Our target is the NADPH-dependent FMN reductase-like domain-containing protein from the Bacteroidota/Chlorobiota group.

Here is its sequence: MKKIFAINGSPRANSNSGLLLDSFLNGATKSHAGITQYRTNELNIKNCTGCLRCNLIKRCSLRDDDWEKISHEMQASDVIVFASPVYFHHFPAGVKTIIDRFRSFINVQITEESIIHTPWHEWKKDFVLLLSMGSSDPVDAKPIIELFEFMIEVLGPESRLHVIAGTRLAVSRQITMTREELEVLYPKLQIPVELAEKDAAVNKQILTTANELGAQLAEL

And here is the starting minibinder: DDVIEEYRDKDGDVLLSSRIDPDNIVTINLRFNAGGAFLYYRDRASDPRALPLIRFAIRQAERKL

Modelled complex:
């Protein structure tokens, strides 16, 4: 049985990235995966303080929050999923707070020429990013993708990265809207209405792709 | 970094590209529309367990093409 750990990085009900996550998890559940998921606003995660004590004790010294619990659940999982909007080219702060605590999974050695990252335990997992973007430009997600590529290389280079990103997603539920609903919405947002048919088809396709990816990763 | 495959739609926009870099990392990028909705996949080419996921990514591209 595959174990999937998922973070919903949106604070809003029916968010576009949350609906992508629902589709992914629906596919995984149909393939009998075990699911553990949290919304970032349901977690008490303190900021990393940069104390570097984790280099000595091989775990985060901040233990009076939810980090110890979710860090164990992540380490025990086969698949780690982050669903999030992209604002200003990166994660919302609540997601980044969690990402900063990953520092505790590695040893850092600074040398004259380089920085050496060594994980306490090498990871061999599938990482999944399910992103919603307001803009049409895929470059807006590049900093998030580069961060996860770095994380994979330092945590366990045999891990894999999967990204599904939807674009032109401004309002709640938009990713599930029909062509007719988008034809009503787009003039209000000053988006050319002729894009509605193609966008509705693409949104349906990325929801289906997320569902199939969830099923595929649960079966492998 | 070498591009292995690149497919374009009727308007000339790249729909699918795949690459292998010097570290044997395979990347696949699939665009679902000209506006940038996409699927991205990254894996080490030498991992034999990667093959089903590479096939998955290609199948998604084939549905778009």
């Amino acid at each position: 049985m595959k174990k999937i750990f998922a973070i919903n990085g949106s604070p809003r009900a029916n968010s576009n990235s949350g609906l992508l996550l629902d589709s992914f998890l629906n596919g995984a559940t149909k393939s009998h995966a075990g699911i553990t998921q949290y919304r970032t606003n349901e977690l008490n995660i303190k900021n990393c303080t940069g104390c570097l004590r984790c280099n000595l004790i091989k775990r985060c010294s901040l233990r009076d929050d939810d980090w110890e619990k979710i860090s164990h659940e992540m380490q025990a999982s086969d698949v780690i999923v982050f669903a999030s909007p992209v604002y200003f080219h990166h994660f919302p702060a609540g997601v980044k707070t969690i990402i900063d605590r990953f520092r505790s999974f590695i040893n850092v050695q600074i040398t004259e020429e380089s920085i050496i990252h060594t994980p306490w335990h090498e990871w061999k997992k599938d990482f999944v990013l399910l992103l919603s973007m307001g803009s049409s430009d895929p470059v807006d997600a590049k900093p998030i993708i580069e961060l996860f590529e770095f994380m994979i290389e330092v945590l366990g280079p045999e891990s894999r990265l999967h990204v599904i990103a939807g674009t032109r997603l401004a309002v709640s539920r938009q990713i599930t809207m029909t062509r007719e609903e988008l034809e009503v919405l787009y003039p209000k947002l000053q988006i050319p209405v002729e894009l509605a048919e193609k966008d509705a088809a693409v949104n349906k396709q990325i929801l289906t792709t997320a569902n199939e990816l969830g099923a595929q990763l649960a079966e492998l | 970094d070498d591009v292995i495959e690149e497919y374009r739609d009727k308007d000339g926009d790249v729909l699918l590209s795949s690459r292998i870099d010097p570290d044997n990392i395979v990347t696949i990028n699939l665009r679902f529309n000209a506006g940038g909705a996409f699927l991205y996949y990254r894996d080490r080419a030498s991992d034999p367990r990667a093959l089903p996921l590479i096939r998955f990514a290609i199948r998604q591209a084939e549905r778009k093409l």

Every structure and binding effect we discuss comes from computation, with nothing measured.

We begin with a variant combining F32Y, Y40K and D47N. The predicted verdict: strongly destabilizing for binding. In the starting binder, F32 rests against target Q205, I206 and T209, Y40 lies on target I145, L161 and V163 and hydrogen-bonds to E149, and D47 sits near the like-charged target E158. The variant cannot be placed reliably on the target, and we can't single out one substitution as the cause.

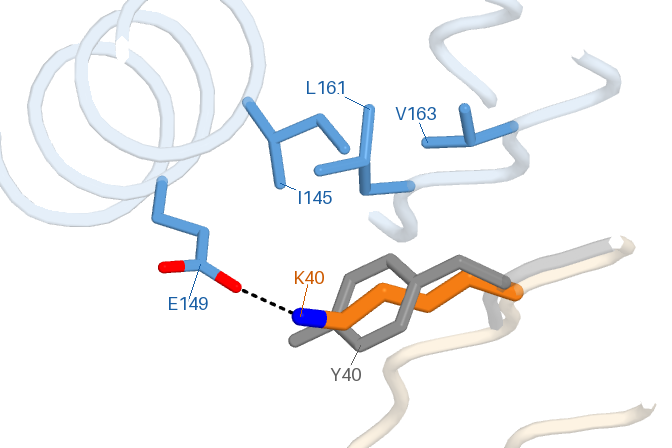
Y40K beside target I145, E149, L161 and V163, with the old side chain gray, the new one orange and target residues blue. Only one of the repeated predictions is pictured each time, with dashes for its possible hydrogen bonds; the text follows the consensus of the predictions, so the two can differ.

P52N is worth a look, because it is predicted to impair binding severely relative to the start. The proline, in the binder's helix, leans on target L220, and with asparagine no dependable complex emerges. Proline's rigid ring may help shape this part of the helix.

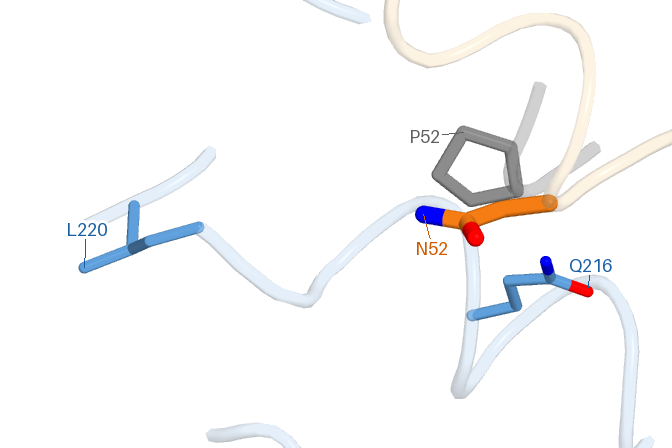
P52N with target Q216 and L220.

The G36V substitution hurts modelled binding badly, so we keep the starting design. This loop glycine only grazes target S136, P138 and T167, yet valine leaves the binding mode uncertain. Perhaps the loop accommodates a side chain poorly when it branches so close to the backbone.

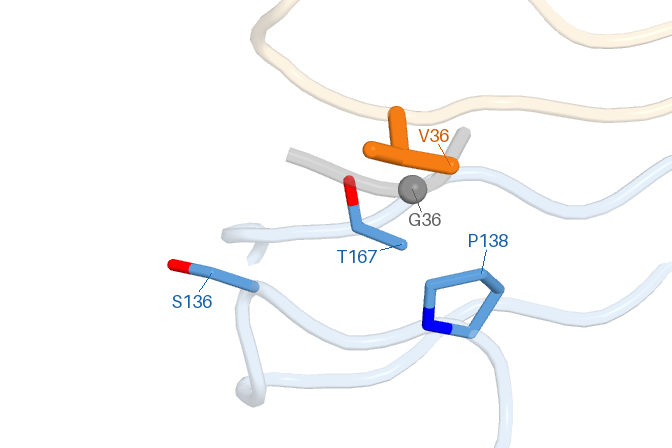
G36V with target S136, P138 and T167.

With K64Q, the computed interaction gains strength over the start, and this becomes the best design so far. The helix lysine brushes target V202 and Q205, and glutamine brushes only Q205. Elsewhere, binder R49 loses its contact with target K124 and its backbone hydrogen bond to R160. None of this explains the gain.

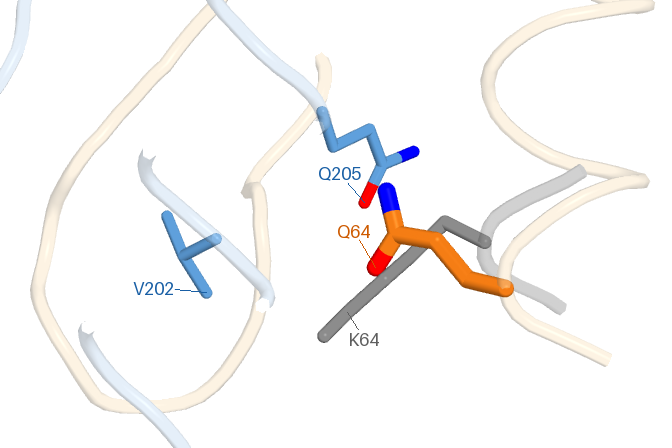
K64Q with target V202 and Q205.

On that background we try N33D, Y41N and P52R together. The predicted verdict: strongly destabilizing for binding, so none is kept. Beforehand, binder N33 touches target V202, Y41 lies against target R160 and H162, and P52 meets target L220. Afterwards there is no trustworthy arrangement to inspect. Losing the proline could be enough, given P52N, but this variant doesn't isolate it.

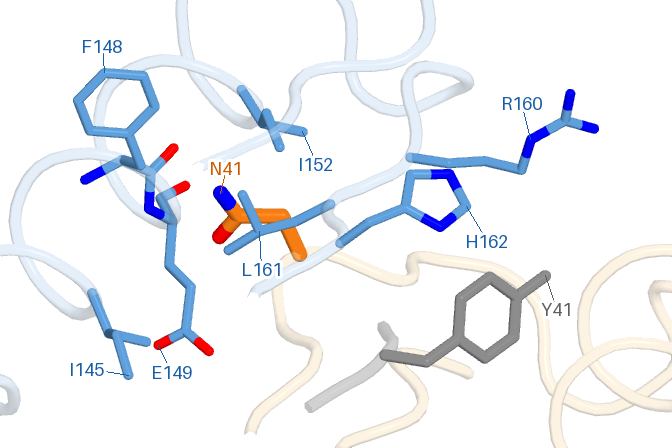
Y41N, overlaid on the earlier design's pose, with target residues including R160, L161 and H162.

D43K deserves a look, because it is expected to impair binding relative to the K64Q design. Both side chains, on the binder's fourth strand, lie against target R160, so lysine plausibly brings repulsion between positive charges. Binder R42 and R44 also lose their salt bridges to target E153, although binder R49 picks up contacts with target K124 and R160.

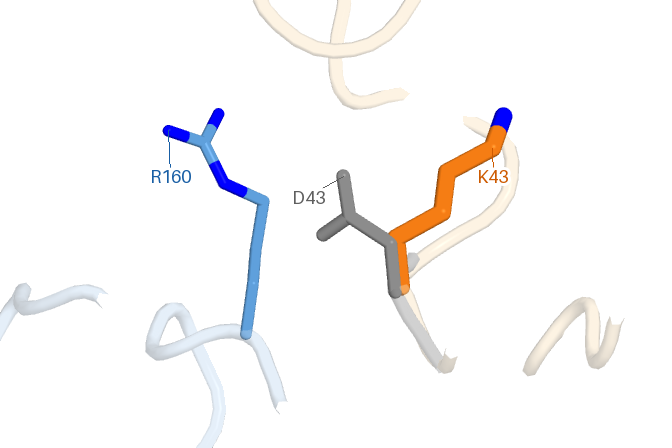
D43K with target R160.

The Y41Q substitution helps predicted binding greatly, and we carry it forward with K64Q. Where tyrosine rested on target R160 and H162, glutamine stays against H162 and hydrogen-bonds to it. Its amide seems well placed to pair with the histidine ring. Other shifts may contribute: binder F32 reaches target V202, and binder R49 meets target R160 and hydrogen-bonds to the E158 backbone. Meanwhile, binder Y40 and L53 let go of target L161 and L217, respectively.

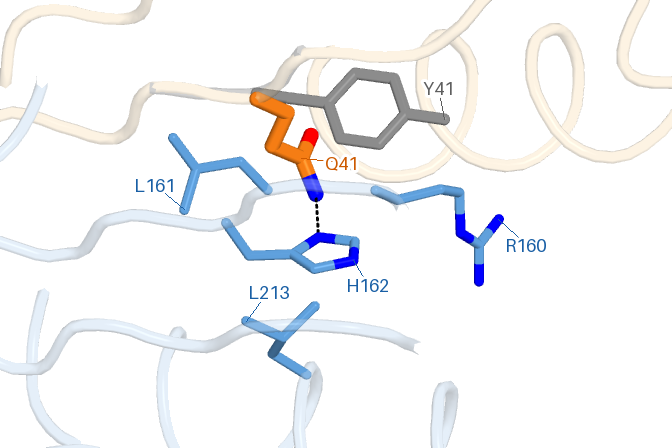
Y41Q with target R160, L161, H162 and L213.

The modelled interaction made by the F32L variant loses strength against the best design so far. From its loop, phenylalanine spans V202, Q205, I206 and T209 on a target helix, while leucine keeps only Q205. The smaller side chain apparently covers too little of this surface, despite new contacts from binder G35 to target T167 and binder A37 to target I206.

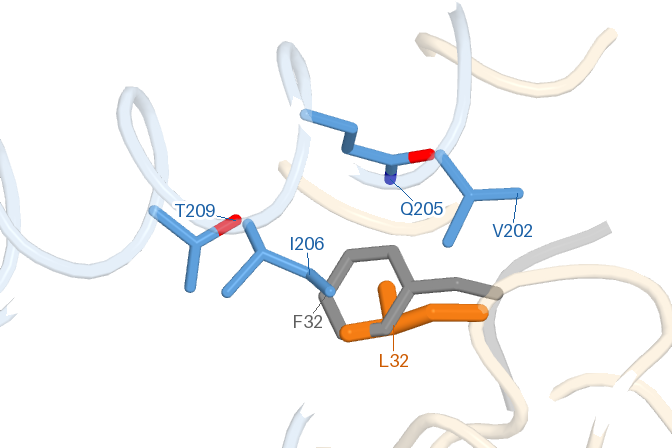
F32L with target V202, Q205, I206 and T209.

Next comes R49E. The computed verdict: strongly destabilizing for binding. The binder's arginine hydrogen-bonds to the backbone of target E158 and lies against R160 despite their shared charge. You might expect glutamate to suit R160, but the variant finds no convincing placement. It cannot donate that hydrogen bond, and acidic E158 may repel it.

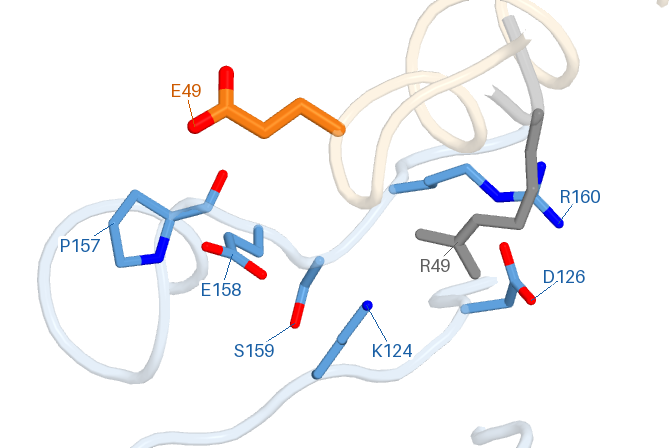
R49E, overlaid on the earlier design's pose, with target residues including K124, E158 and R160.

P52S is worth examining, because it sharply impairs predicted binding. In the best design so far, the proline merely skims target Q216, and serine skims Q216 and R160. Farther off, binder F38 and Q41 lose their packing against target A141 and H162, respectively, while binder Y40 regains target L161. As with P52N, I would infer that proline matters more for the binder's shape than for direct contact.

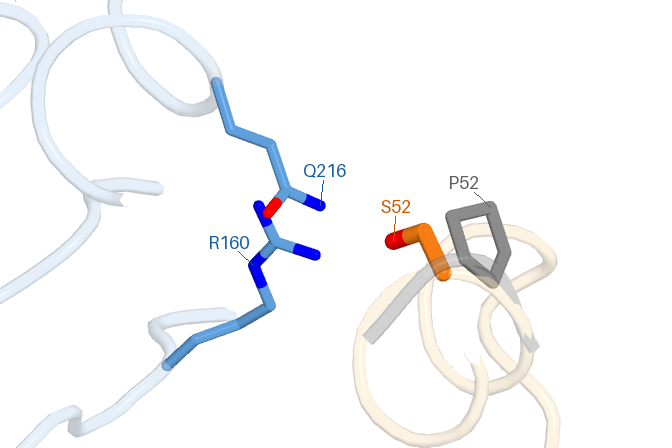
P52S with target R160 and Q216.

The Y40L substitution hurts computed binding badly. Leucine preserves the backbone hydrogen bond and packing with target V163, but loses target I145 and the hydrogen bond to E149. Strand pairing alone seems insufficient here: tyrosine also offers a ring for the nonpolar surface and a hydroxyl for the carboxylate beside it.

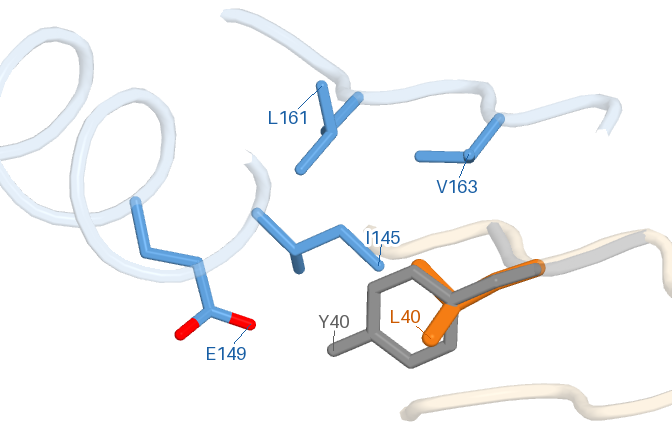
Y40L with target I145, E149, L161 and V163.

With F32W, R42P and F56I together, the predicted interaction loses much of its strength against the best design so far, and no reliable complex is found. Before the change, binder F32 covers its helical patch, and binder F56 lies across target T209, E212, L213 and Q216. Binder R42 forms a salt bridge with target E153 and pairs with the backbone of L161. Proline lacks an amide hydrogen and could disrupt that strand, though we can't separate the three effects.

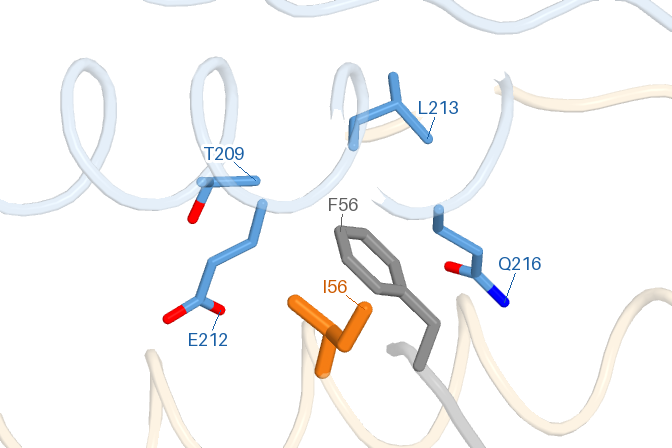
F56I, overlaid on the earlier design's pose, with target T209, E212, L213 and Q216.

Now take A37V. The modelled verdict: strongly destabilizing for binding. This loop alanine lightly contacts target A165, G166, T167, V202 and I206, and with valine the binder has no well-defined position. The space may be too tight for the extra methyl groups.

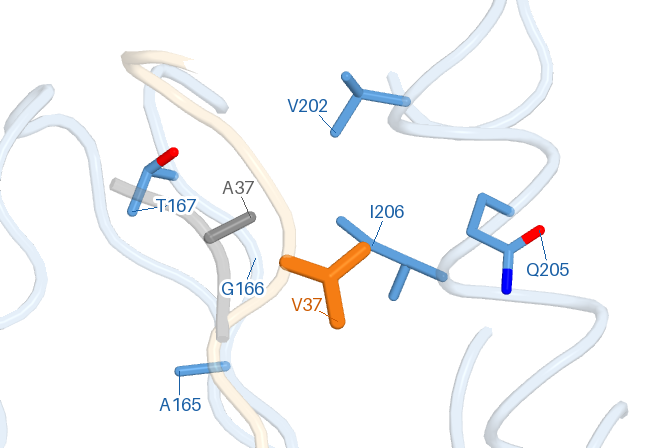
A37V with target residues including A165, G166, T167, V202 and I206.

D43F is worth a look, because it improves predicted binding, and it joins Y41Q and K64Q. Phenylalanine stays against target R160, where an aromatic ring could interact favorably with the positive charge that lysine would repel. Binder D47 now forms a salt bridge with R160, perhaps standing in for the removed acid. In exchange, binder R49 loses its hydrogen bond to target E158, and binder L53 leaves R160.

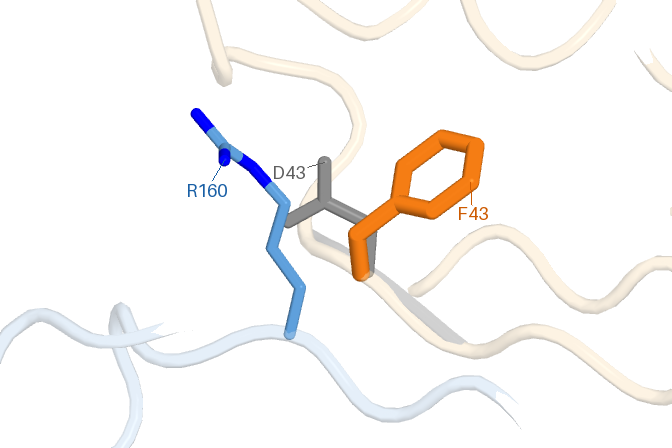
D43F with target R160.

Together, the Y7I, S18V and A34G substitutions help computed binding, and all three enter the best design so far. Binder positions 7 and 18, on the first and second strands, make no persistent target contact before or after. Neither does the loop alanine, and its glycine replacement just grazes target K198. The contacts don't account for the gain or tell us which substitution is responsible.

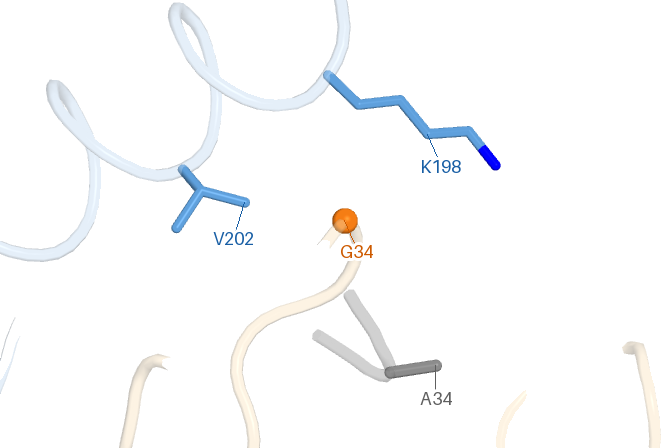
A34G, with the old binder overlaid on the new pose, beside target K198 and V202.

The predicted interaction made by the G36Y variant roughly keeps the strength of the best design so far, and glycine stays. Tyrosine settles against target S136 and P138, which glycine hardly reached. However, binder F32 loses target V202, binder F38 loses target A141, and binder A37 loses its backbone hydrogen bond to target T167. Gains and losses may cancel. The background has changed since G36V, but this suggests bulk alone wasn't valine's problem.

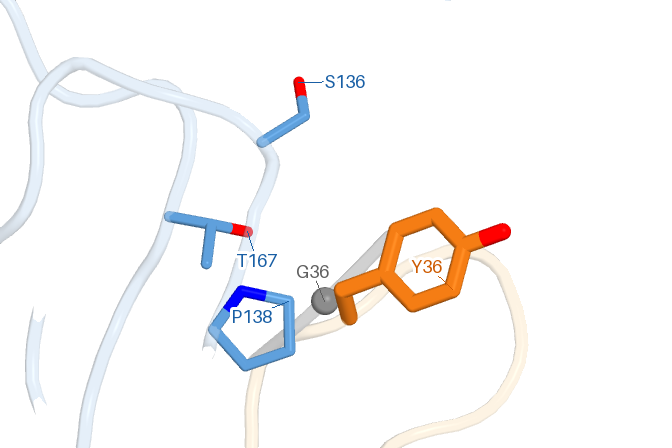
G36Y with target S136, P138 and T167.

We turn to E5L. The computed verdict: about neutral for binding, and it is not kept. Neither side chain on the binder's first strand holds a contact with the target. Binder R42 gains salt bridges to target E149 and E153 while binder A37 loses its hydrogen bond to target T167, with little net effect.

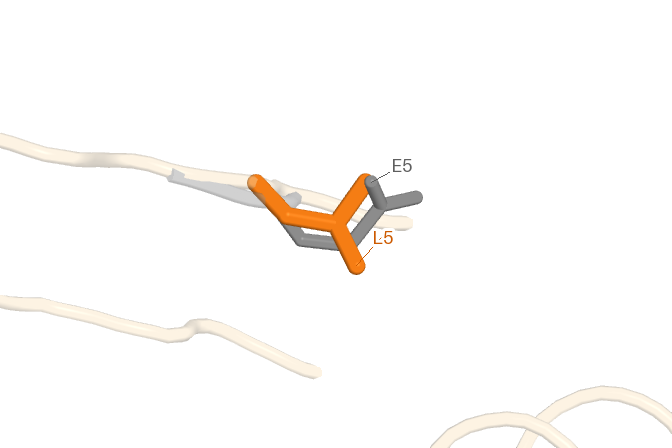
E5L, with no target residue close enough to draw.

The best design overall carries Y7I, S18V, A34G, Y41Q, D43F and K64Q. It is predicted to bind far better than the start, and its interface is modelled with confidence.

Here is its sequence: DDVIEEIRDKDGDVLLSVRIDPDNIVTINLRFNGGGAFLYQRFRASDPRALPLIRFAIRQAERQL

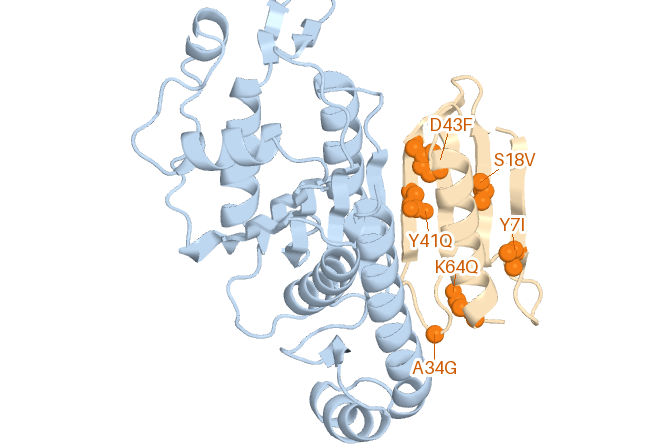
The whole final complex, with the target pale blue, the binder pale orange and side chains that differ from the start as orange spheres.

So what does this target want? The predictions favor a binder strand whose F38, Y40 and R42 pair with the backbone of target A165, V163 and L161. Along it, they favor aromatic rings at 38 and 40 over target I145, the Y40 hydroxyl toward target E149, glutamine at 41 for target H162, and phenylalanine at 43 with an acid at 47 around target R160. Against the target helix running through T209, the favored binder places the rings of F32 and F56, while its Q60 and R63 make polar contacts with target E212.

The predictions also favor keeping proline at binder position 52, arginine at 49 and a small residue at 37. They argue against valine at 36 or 37, leucine in place of the rings at 32 or 40, lysine at 43 and glutamate at 49.